Client: My target is a metal-binding protein from Bacteroidota: MKKLPKLGCACEKQDLIESEYRTSNVGIDFTGGRNAEVSIIQCKLCQRIWLKYLVENESLTKSWRWYKGIIAKKEVAGMRPEDAVEHLENLDWYIFGGSYFESTGTFGQGKLNVDL

My starting nanobody is: QVQLVESGGALVQPGGSLRLSCAASGRGFSNYTMRWYRQAPGKEREWVAYINAGSDLILYEDSVKGRFTISRDDARNTVYLQMNSLKPEDTAVYYCAALLPMGFGTRDYWGQGTQVTVSS

Predicted starting complex, target first:
């Protein structure tokens, strides 16, 4: 049964406001030709650390998808772009949005829709 | 090609301080995410500290937070670990590591390590 988190910070709400985060670039996930941007973002308010995965299919309109999920500090140090999807898929929950989903943030679990 | 060389490891008493340095060779140091790891005898290597390019995202393992400080000097291609209030459990070989995004995935570069021993 999927557990929904109890939100306590703006960053846990479904809004994605870039100025509210510190960002560290991890790299590009080229798996399957995706060219997905992978970054670590830290909420400036609550200091929570998220793994962010951003992907599109350039041949389709409204194909932007973003995912963010919790990552522990020691996992940050070893994160590789090609491992980001597996990390997110193994979480109890993540948040996703983008033009493809017509969402500014929705709770999700399980398989990411990264191959369109 | 990146080469990393750590220095500053020593024998110190509990409560003492040390400053480790990690000098990087090669171009683009300012683009690297730099990290410190340590490995105690018989244990797996563990992450200690993290500093991104730009020095605005800095993270510490819980057991060292408040005692250790990571910093970088991009002009000198050097990352530092200031270690205060040292404890016997801080005894380990300390490694610096660079994470450089390149092509497919990321590429890790590691130094040879420097020994820190905390003992009375």
């Amino acid at each position: 049964m999927k557990k929904l988190p109890k939100l306590g910070c703006a960053c846990e709400k479904q809004d994605l406001i870039e100025s509210e985060y510190r960002t560290s670039n991890v790299g590009i996930d080229f798996t399957g030709g995706r060219n997905a941007e992978v970054s670590i973002i830290q909420c400036k308010l609550c200091q929570r650390i998220w793994l962010k995965y951003l992907v599109e299919n350039e041949s389709l309109t409204k194909s932007w998808r973003w995912y963010k999920g919790i990552i522990a500090k020691k996992e940050v140090a070893g994160m590789r772009p090609e491992d980001a999807v597996e990390h997110l898929e193994n979480l109890d929950w993540y948040i996703f949005g983008g033009s493809y989903f017509e969402s500014t943030g929705t709770f999700g679990q399980g398989k990411l829709n990264v191959d369109l | 090609q990146v080469q990393l060389v750590e220095s500053g490891g020593a024998l110190v008493q509990p409560g003492g301080s040390l400053r480790l340095s990690c000098a990087a060779s090669g171009r683009g140091f300012s683009n690297y995410t730099m990290r410190w790891y340590r490995q105690a005898p018989g244990k797996e290597r563990e992450w200690v500290a993290y500093i991104n390019a730009g020095s605005d995202l800095i993270l510490y393992e819980d057991s060292v937070k408040g005692r250790f400080t990571i910093s970088r000097d991009d002009a000198r291609n050097t990352v530092y670990l200031q270690m205060n209030s040292l404890k016997p459990e801080d005894t380990a070989v300390y490694y610096c590591a660079a994470l450089l995004p390149m092509g497919f995935g990321t590429r890790d570069y590691w130094g040879q390590g420097t020994q820190v021993t905390v003992s009375s």

How does it sit?

Consultant: Its CDR2 lies against target strands, with Tyr50 hydrogen-bonding to target Ser24 and Asn52 to the backbone of target Thr23. Binder Arg35, Trp47, Tyr50 and Leu59 cover the target helix around Lys73 to Ala77. Salt bridges join binder Asp62 to target Lys73 and binder Asp108 to target Arg80. Numbering runs sequentially along each chain, without an antibody scheme. All structures and binding outcomes here are model predictions, not measurements.

Client: Each step alters the best design so far, the parent. What about glutamate in place of Tyr50?

Consultant: It underperforms in silico. The tyrosine bonds to target Ser24 and rests on Val76 and Ala77, whereas the variant has no reliable placement. A charged carboxylate probably suits that nonpolar patch poorly.

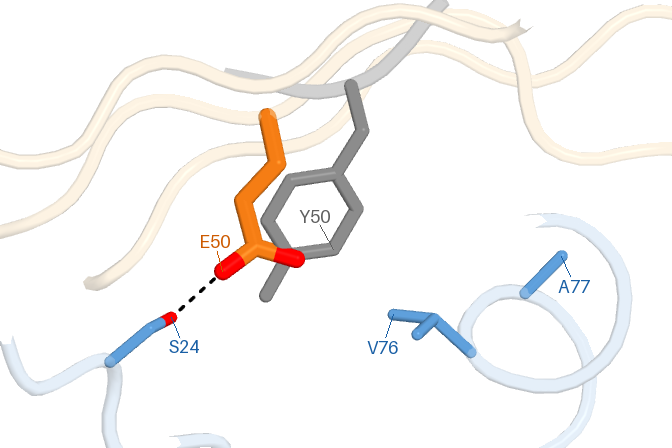
Glutamate (orange) in place of Tyr50 (gray), with target Ser24, Val76 and Ala77 (blue). Dashes in these pictures mark polar contacts in a single prediction; the description keeps to bonds found in a majority of the models.

Client: And aspartate in place of Gly103, in CDR3?

Consultant: Predicted affinity increases, and this becomes the parent. Either residue only grazes target Phe30, but binder Tyr50 now rests against target Ser24, and binder Pro101 against target Asn25. Replacing flexible glycine may help indirectly, by shaping the loop.

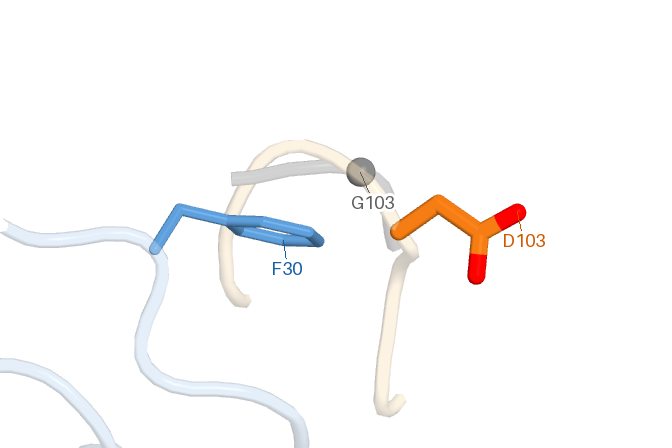
Aspartate in place of Gly103, with target Phe30.

Client: What does threonine in place of Leu57 do in CDR2?

Consultant: It is computed to be strongly unfavorable. Leucine leans on Gln42 in a target strand; with threonine, the binding arrangement becomes uncertain. A shorter, more polar side chain may not fill that space.

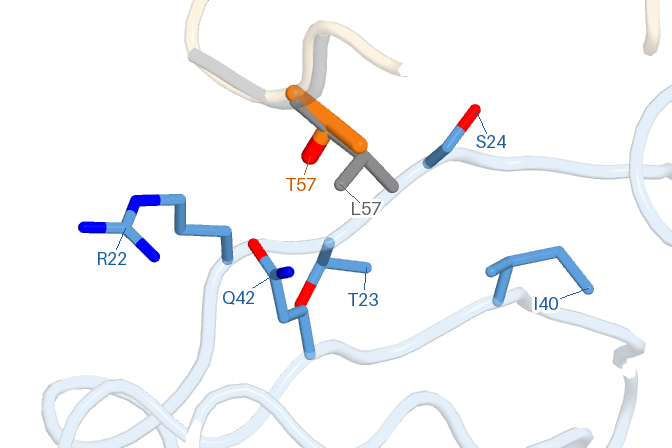
Threonine in place of Leu57, overlaid on the parent's pose, with target Arg22, Ile40 and Gln42.

Client: Next door, phenylalanine in place of Asp56?

Consultant: Predicted affinity decreases sharply. The aspartate lies against target Arg22 and bonds to it through its own backbone, while the variant finds no dependable position. Losing a negative charge beside arginine is a plausible cost.

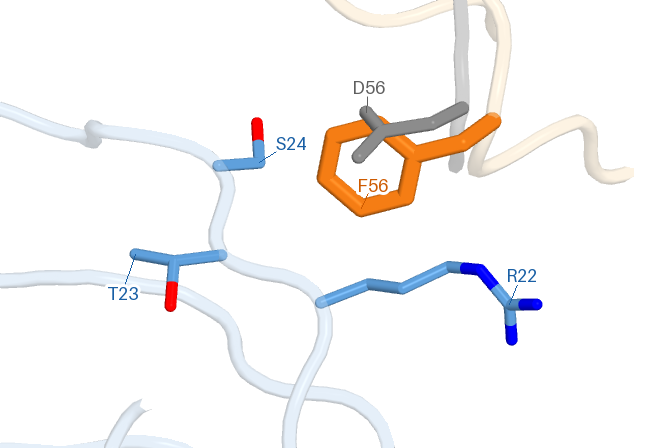
Phenylalanine in place of Asp56, with target Arg22, Thr23 and Ser24.

Client: How about histidine in place of Asn52?

Consultant: That is predicted to be highly deleterious. Asparagine bonds to the target's Thr23 backbone and sits against Ser24. Histidine yields no convincing complex, perhaps because its ring cannot fit where the compact amide meets the strand.

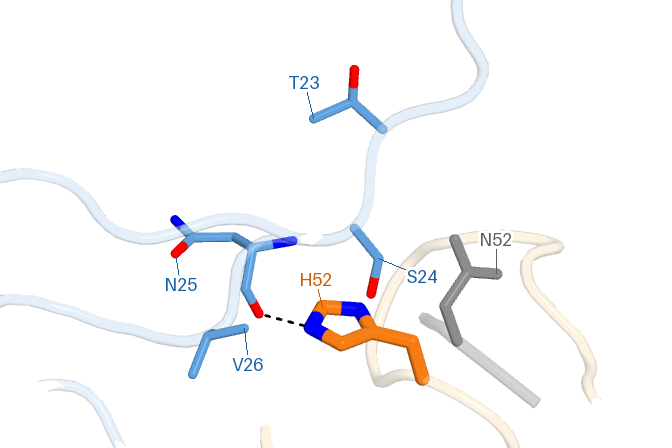
Histidine in place of Asn52, with target Thr23, Ser24 and Asn25.

Client: And isoleucine in place of Leu57?

Consultant: It underperforms by a wide margin in silico. The parent's contact with target Gln42 gives way to an unsettled pose. Isoleucine matches leucine in size and nonpolar character but branches nearer the backbone, so shape seems to matter here.

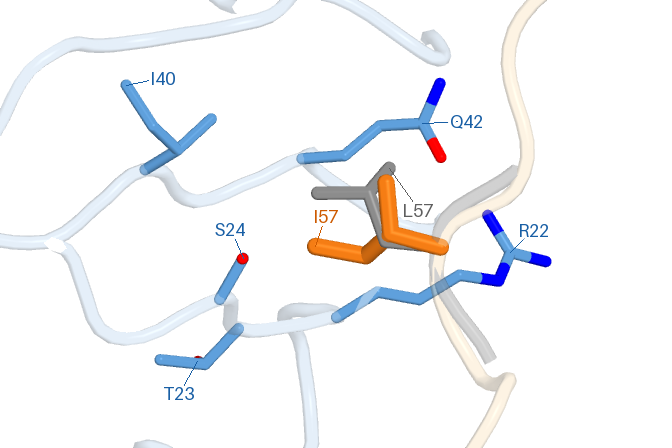
Isoleucine in place of Leu57, overlaid on the parent's pose, with target Arg22, Ile40 and Gln42.

Client: What happens with serine in place of Asp56?

Consultant: This step is computed to be very unfavorable. No trustworthy arrangement replaces the one touching target Arg22. Since both small serine and large phenylalanine fare badly, the missing carboxylate is a likelier explanation than bulk.

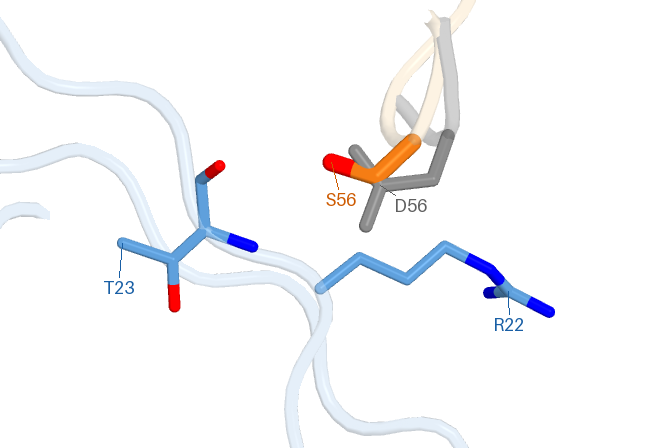
Serine in place of Asp56, overlaid on the parent's pose, with target Arg22 and Thr23.

Client: Histidine in place of Tyr50?

Consultant: Predicted affinity decreases greatly. In this parent, tyrosine spans target Ser24, Val76 and Ala77, linking strand and helix. The variant cannot be placed with confidence; its shorter ring may be unable to reach both.

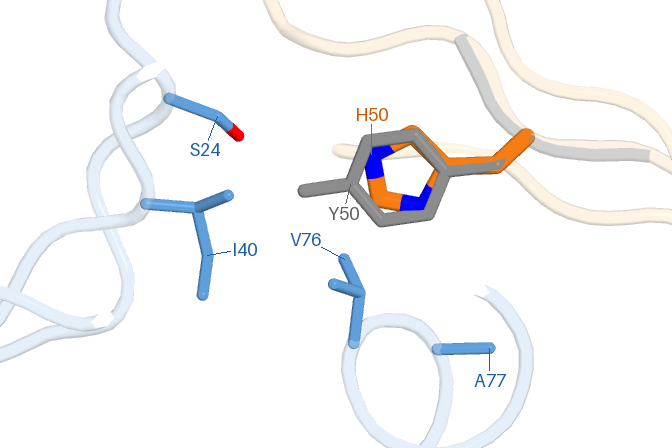
Histidine in place of Tyr50, overlaid on the parent's pose, with target Ser24, Val76 and Ala77.

Client: And proline in place of Tyr50?

Consultant: It is predicted to be severely deleterious, with no clear binding mode. Proline offers neither a hydroxyl for target Ser24 nor an aromatic face for the helix, and it may distort the binder's own strand.

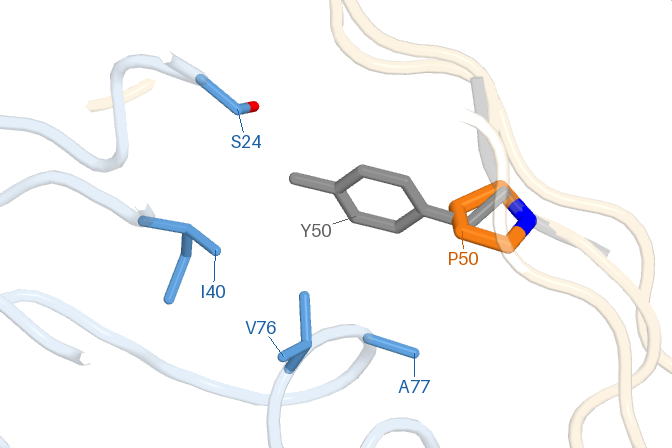
Proline in place of Tyr50, overlaid on the parent's pose, with target Ser24, Val76 and Ala77.

Client: In CDR1, what about asparagine in place of Thr33?

Consultant: It outperforms the parent in silico and is carried forward alongside Asp103. Threonine only brushes target Ser24 and Asn25, whereas asparagine hydrogen-bonds to the Asn25 backbone, probably thanks to its longer reach. Binder Thr106 gains a bond to target Arg80, although the Tyr50 and Pro101 packing that came with Asp103 disappears.

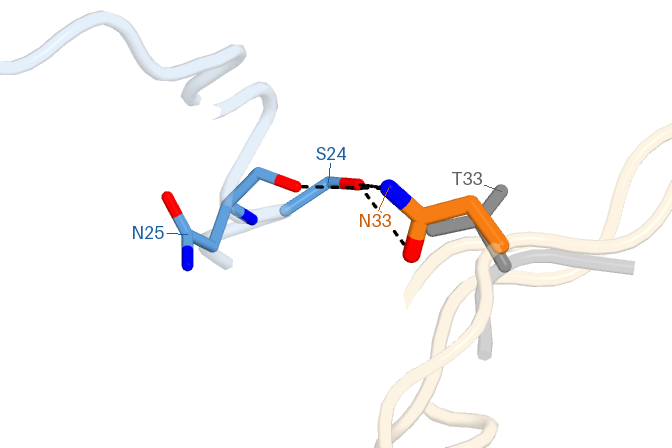
Asparagine in place of Thr33, with target Ser24 and Asn25.

Client: How does tyrosine in place of Arg107 fare in CDR3?

Consultant: The replacement is computed to be unfavorable. Both residues hardly meet target Arg80, but neighboring binder Thr106 loses its bond to Arg80 and its contact with target Pro81. That suggests a loop shift, which new packing of binder Leu57 on target Ile40 does not offset.

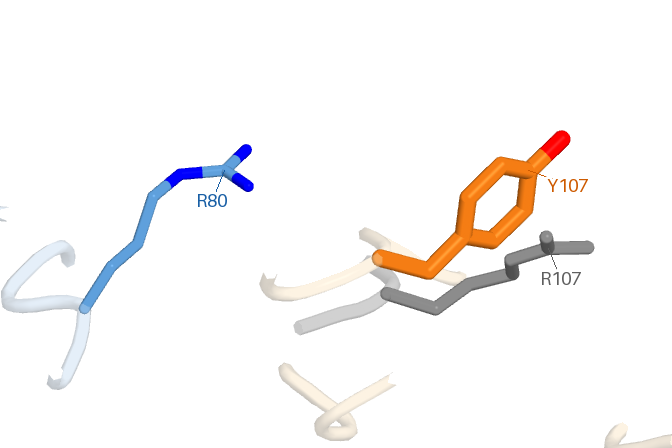
Tyrosine in place of Arg107, with target Arg80.

Client: And glycine in place of Met102, in the same loop?

Consultant: Predicted affinity increases greatly, making this the new parent. Methionine only skims target Phe30, glycine has no lasting target contact, and binder Thr106 loses a hydrogen bond to target Arg80. These changes do not explain the gain. Possibly glycine lets CDR3 settle more comfortably.

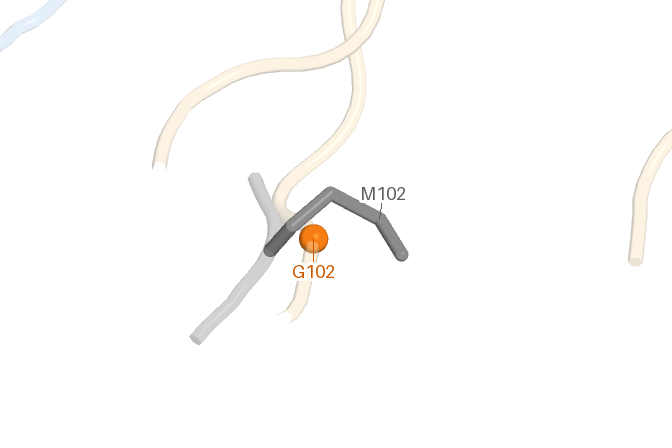
Glycine in place of Met102, with no target residue near enough to draw.

Client: What about serine in place of Asn33?

Consultant: In silico, it underperforms heavily. The bond to the target's Asn25 backbone is traded for one to Ser24, and binder Leu57 leaves target Arg22. Like threonine, serine seems too short to reach the backbone partner.

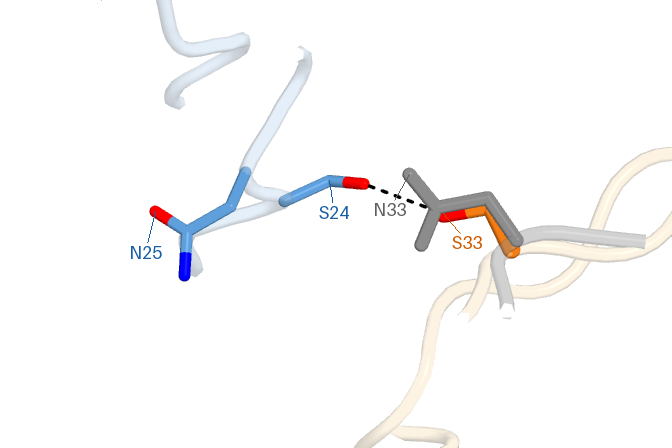
Serine in place of Asn33, with target Ser24 and Asn25.

Client: Histidine in place of Leu57?

Consultant: That is predicted to be strongly deleterious. Leucine rests on target Arg22 in this parent, and the variant's placement is doubtful. A flat, polar ring presumably cannot reproduce leucine's fit.

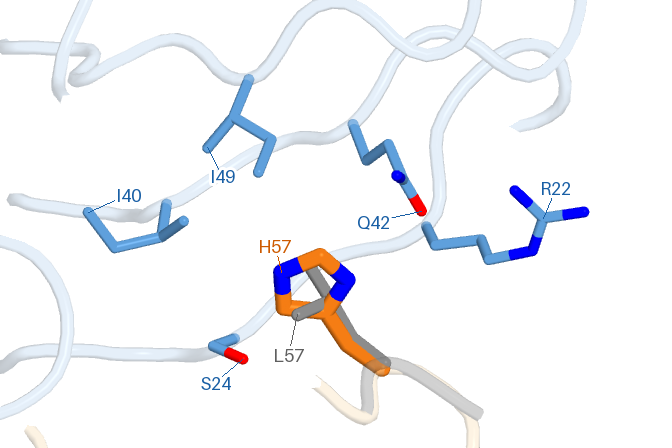
Histidine in place of Leu57, overlaid on the parent's pose, with target Arg22, Ile40 and Gln42.

Client: What comes of tyrosine in place of Asp56?

Consultant: Predicted affinity decreases. Aspartate now only skirts target Arg22 and Thr23, while tyrosine covers both, plus Ser24, and bonds to the Thr23 backbone. However, binder Tyr50 and Asn52 lose their bonds to target Ser24 and Thr23, and binder Arg35 stops packing against target Ala77. The added contacts appear to displace more valuable ones.

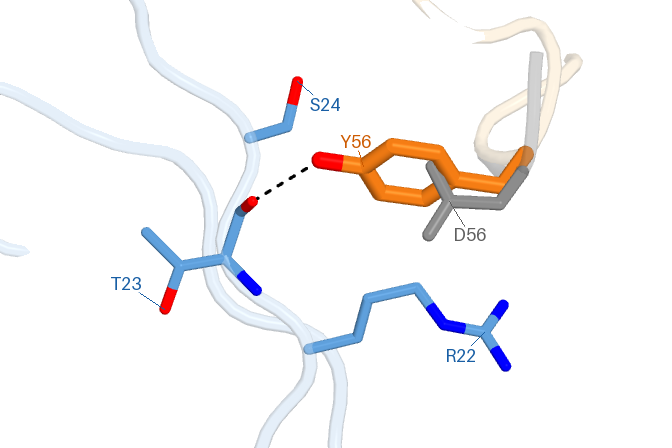
Tyrosine in place of Asp56, with target Arg22, Thr23 and Ser24.

Client: In CDR3, glutamine in place of Thr106?

Consultant: It is computed to be markedly unfavorable. Threonine lies against target Arg80, bonds through its backbone to Arg80 and Glu82, and adds a side-chain bond to Glu82. Glutamine keeps the Arg80 bond and reaches target Pro81 and the Val26 backbone, but abandons Glu82. Binder Leu99 also parts from target Gly78. The short hydroxyl side chain seems better matched to Glu82.

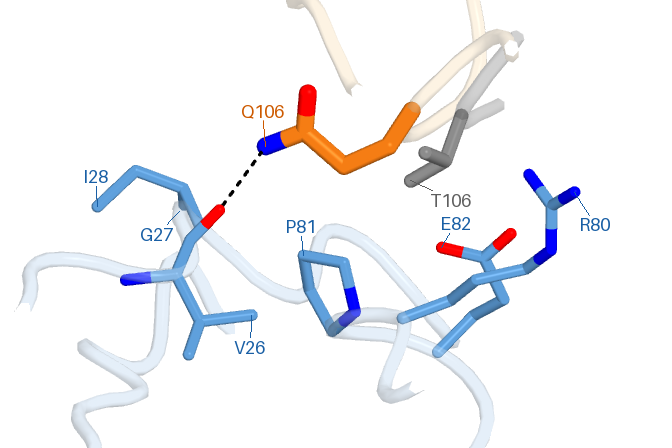
Glutamine in place of Thr106, with target Val26, Arg80, Pro81 and Glu82.

Client: And phenylalanine in place of Asn52?

Consultant: This step underperforms substantially in silico. The ring contacts target Ser24, Ile40 and Val76 but cannot make asparagine's hydrogen bonds to Thr23 and Ser24. Binder Tyr50 loses its Ser24 bond too. Extra nonpolar contact apparently cannot replace that polar network.

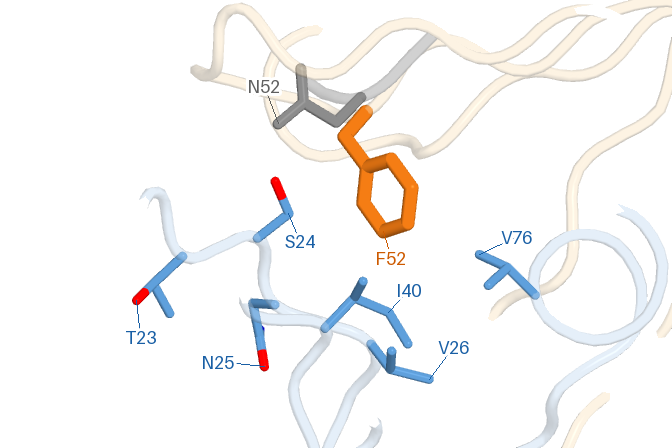
Phenylalanine in place of Asn52, with target Thr23, Ser24, Ile40 and Val76.

Client: How about asparagine in place of Thr106?

Consultant: Predicted affinity decreases steeply. Asparagine bonds to the target's Ile28 backbone, touches Pro81 and retains the main-chain bond to Arg80. As with glutamine, the Glu82 bonds vanish and binder Leu57 and Leu99 lose packing, suggesting that an amide draws the loop toward less useful partners.

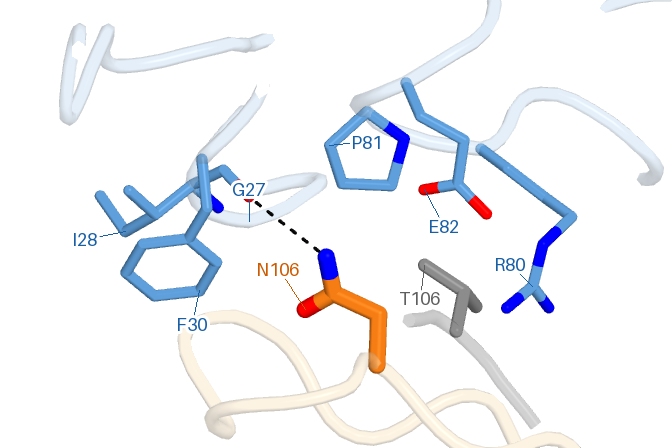
Asparagine in place of Thr106, with target Ile28, Arg80, Pro81 and Glu82.

Client: Which design ranks highest overall?

Consultant: The one carrying Asn33, Gly102 and Asp103, which far outperforms the start in silico and has a confidently predicted interface.

Its sequence is: QVQLVESGGALVQPGGSLRLSCAASGRGFSNYNMRWYRQAPGKEREWVAYINAGSDLILYEDSVKGRFTISRDDARNTVYLQMNSLKPEDTAVYYCAALLPGDFGTRDYWGQGTQVTVSS

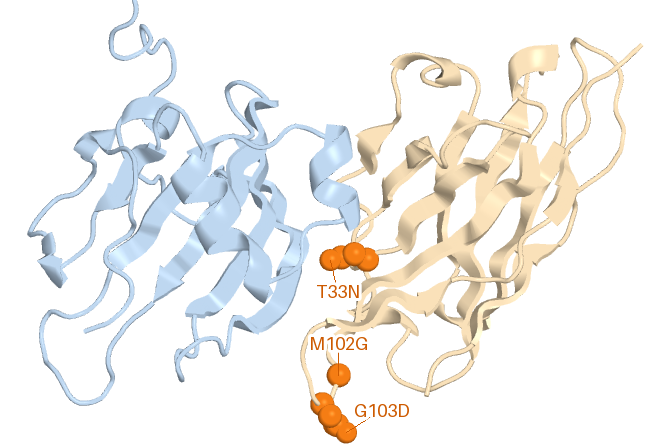
The whole final complex, with the target pale blue, the binder pale orange and side chains that differ from the start as orange spheres.

Client: So what does this target want from a binder?

Consultant: Along the target's Arg22 to Asn25 strand, the predictions favor compact amides at binder positions 33 and 52 to bond with the backbone, leucine at 57, and tyrosine at 50 to bridge strand and helix. They prefer aspartate at 56, and threonine at 106 against target Arg80 and Glu82. Glycine at 102 and aspartate at 103 are predicted to be beneficial despite little direct contact.

Binder Arg35, Trp47, Leu59, Tyr60 and Leu99 also meet the target helix, while Asp62 and Asp108 pair with target Lys73 and Arg80, though no step tests these positions. The predictions argue against reshaping Leu57, shrinking Tyr50, putting rings at 52 or 56, or putting amides at 106. Above all, they disfavor new contacts that come at the expense of the hydrogen bonds to the target's strand and Glu82.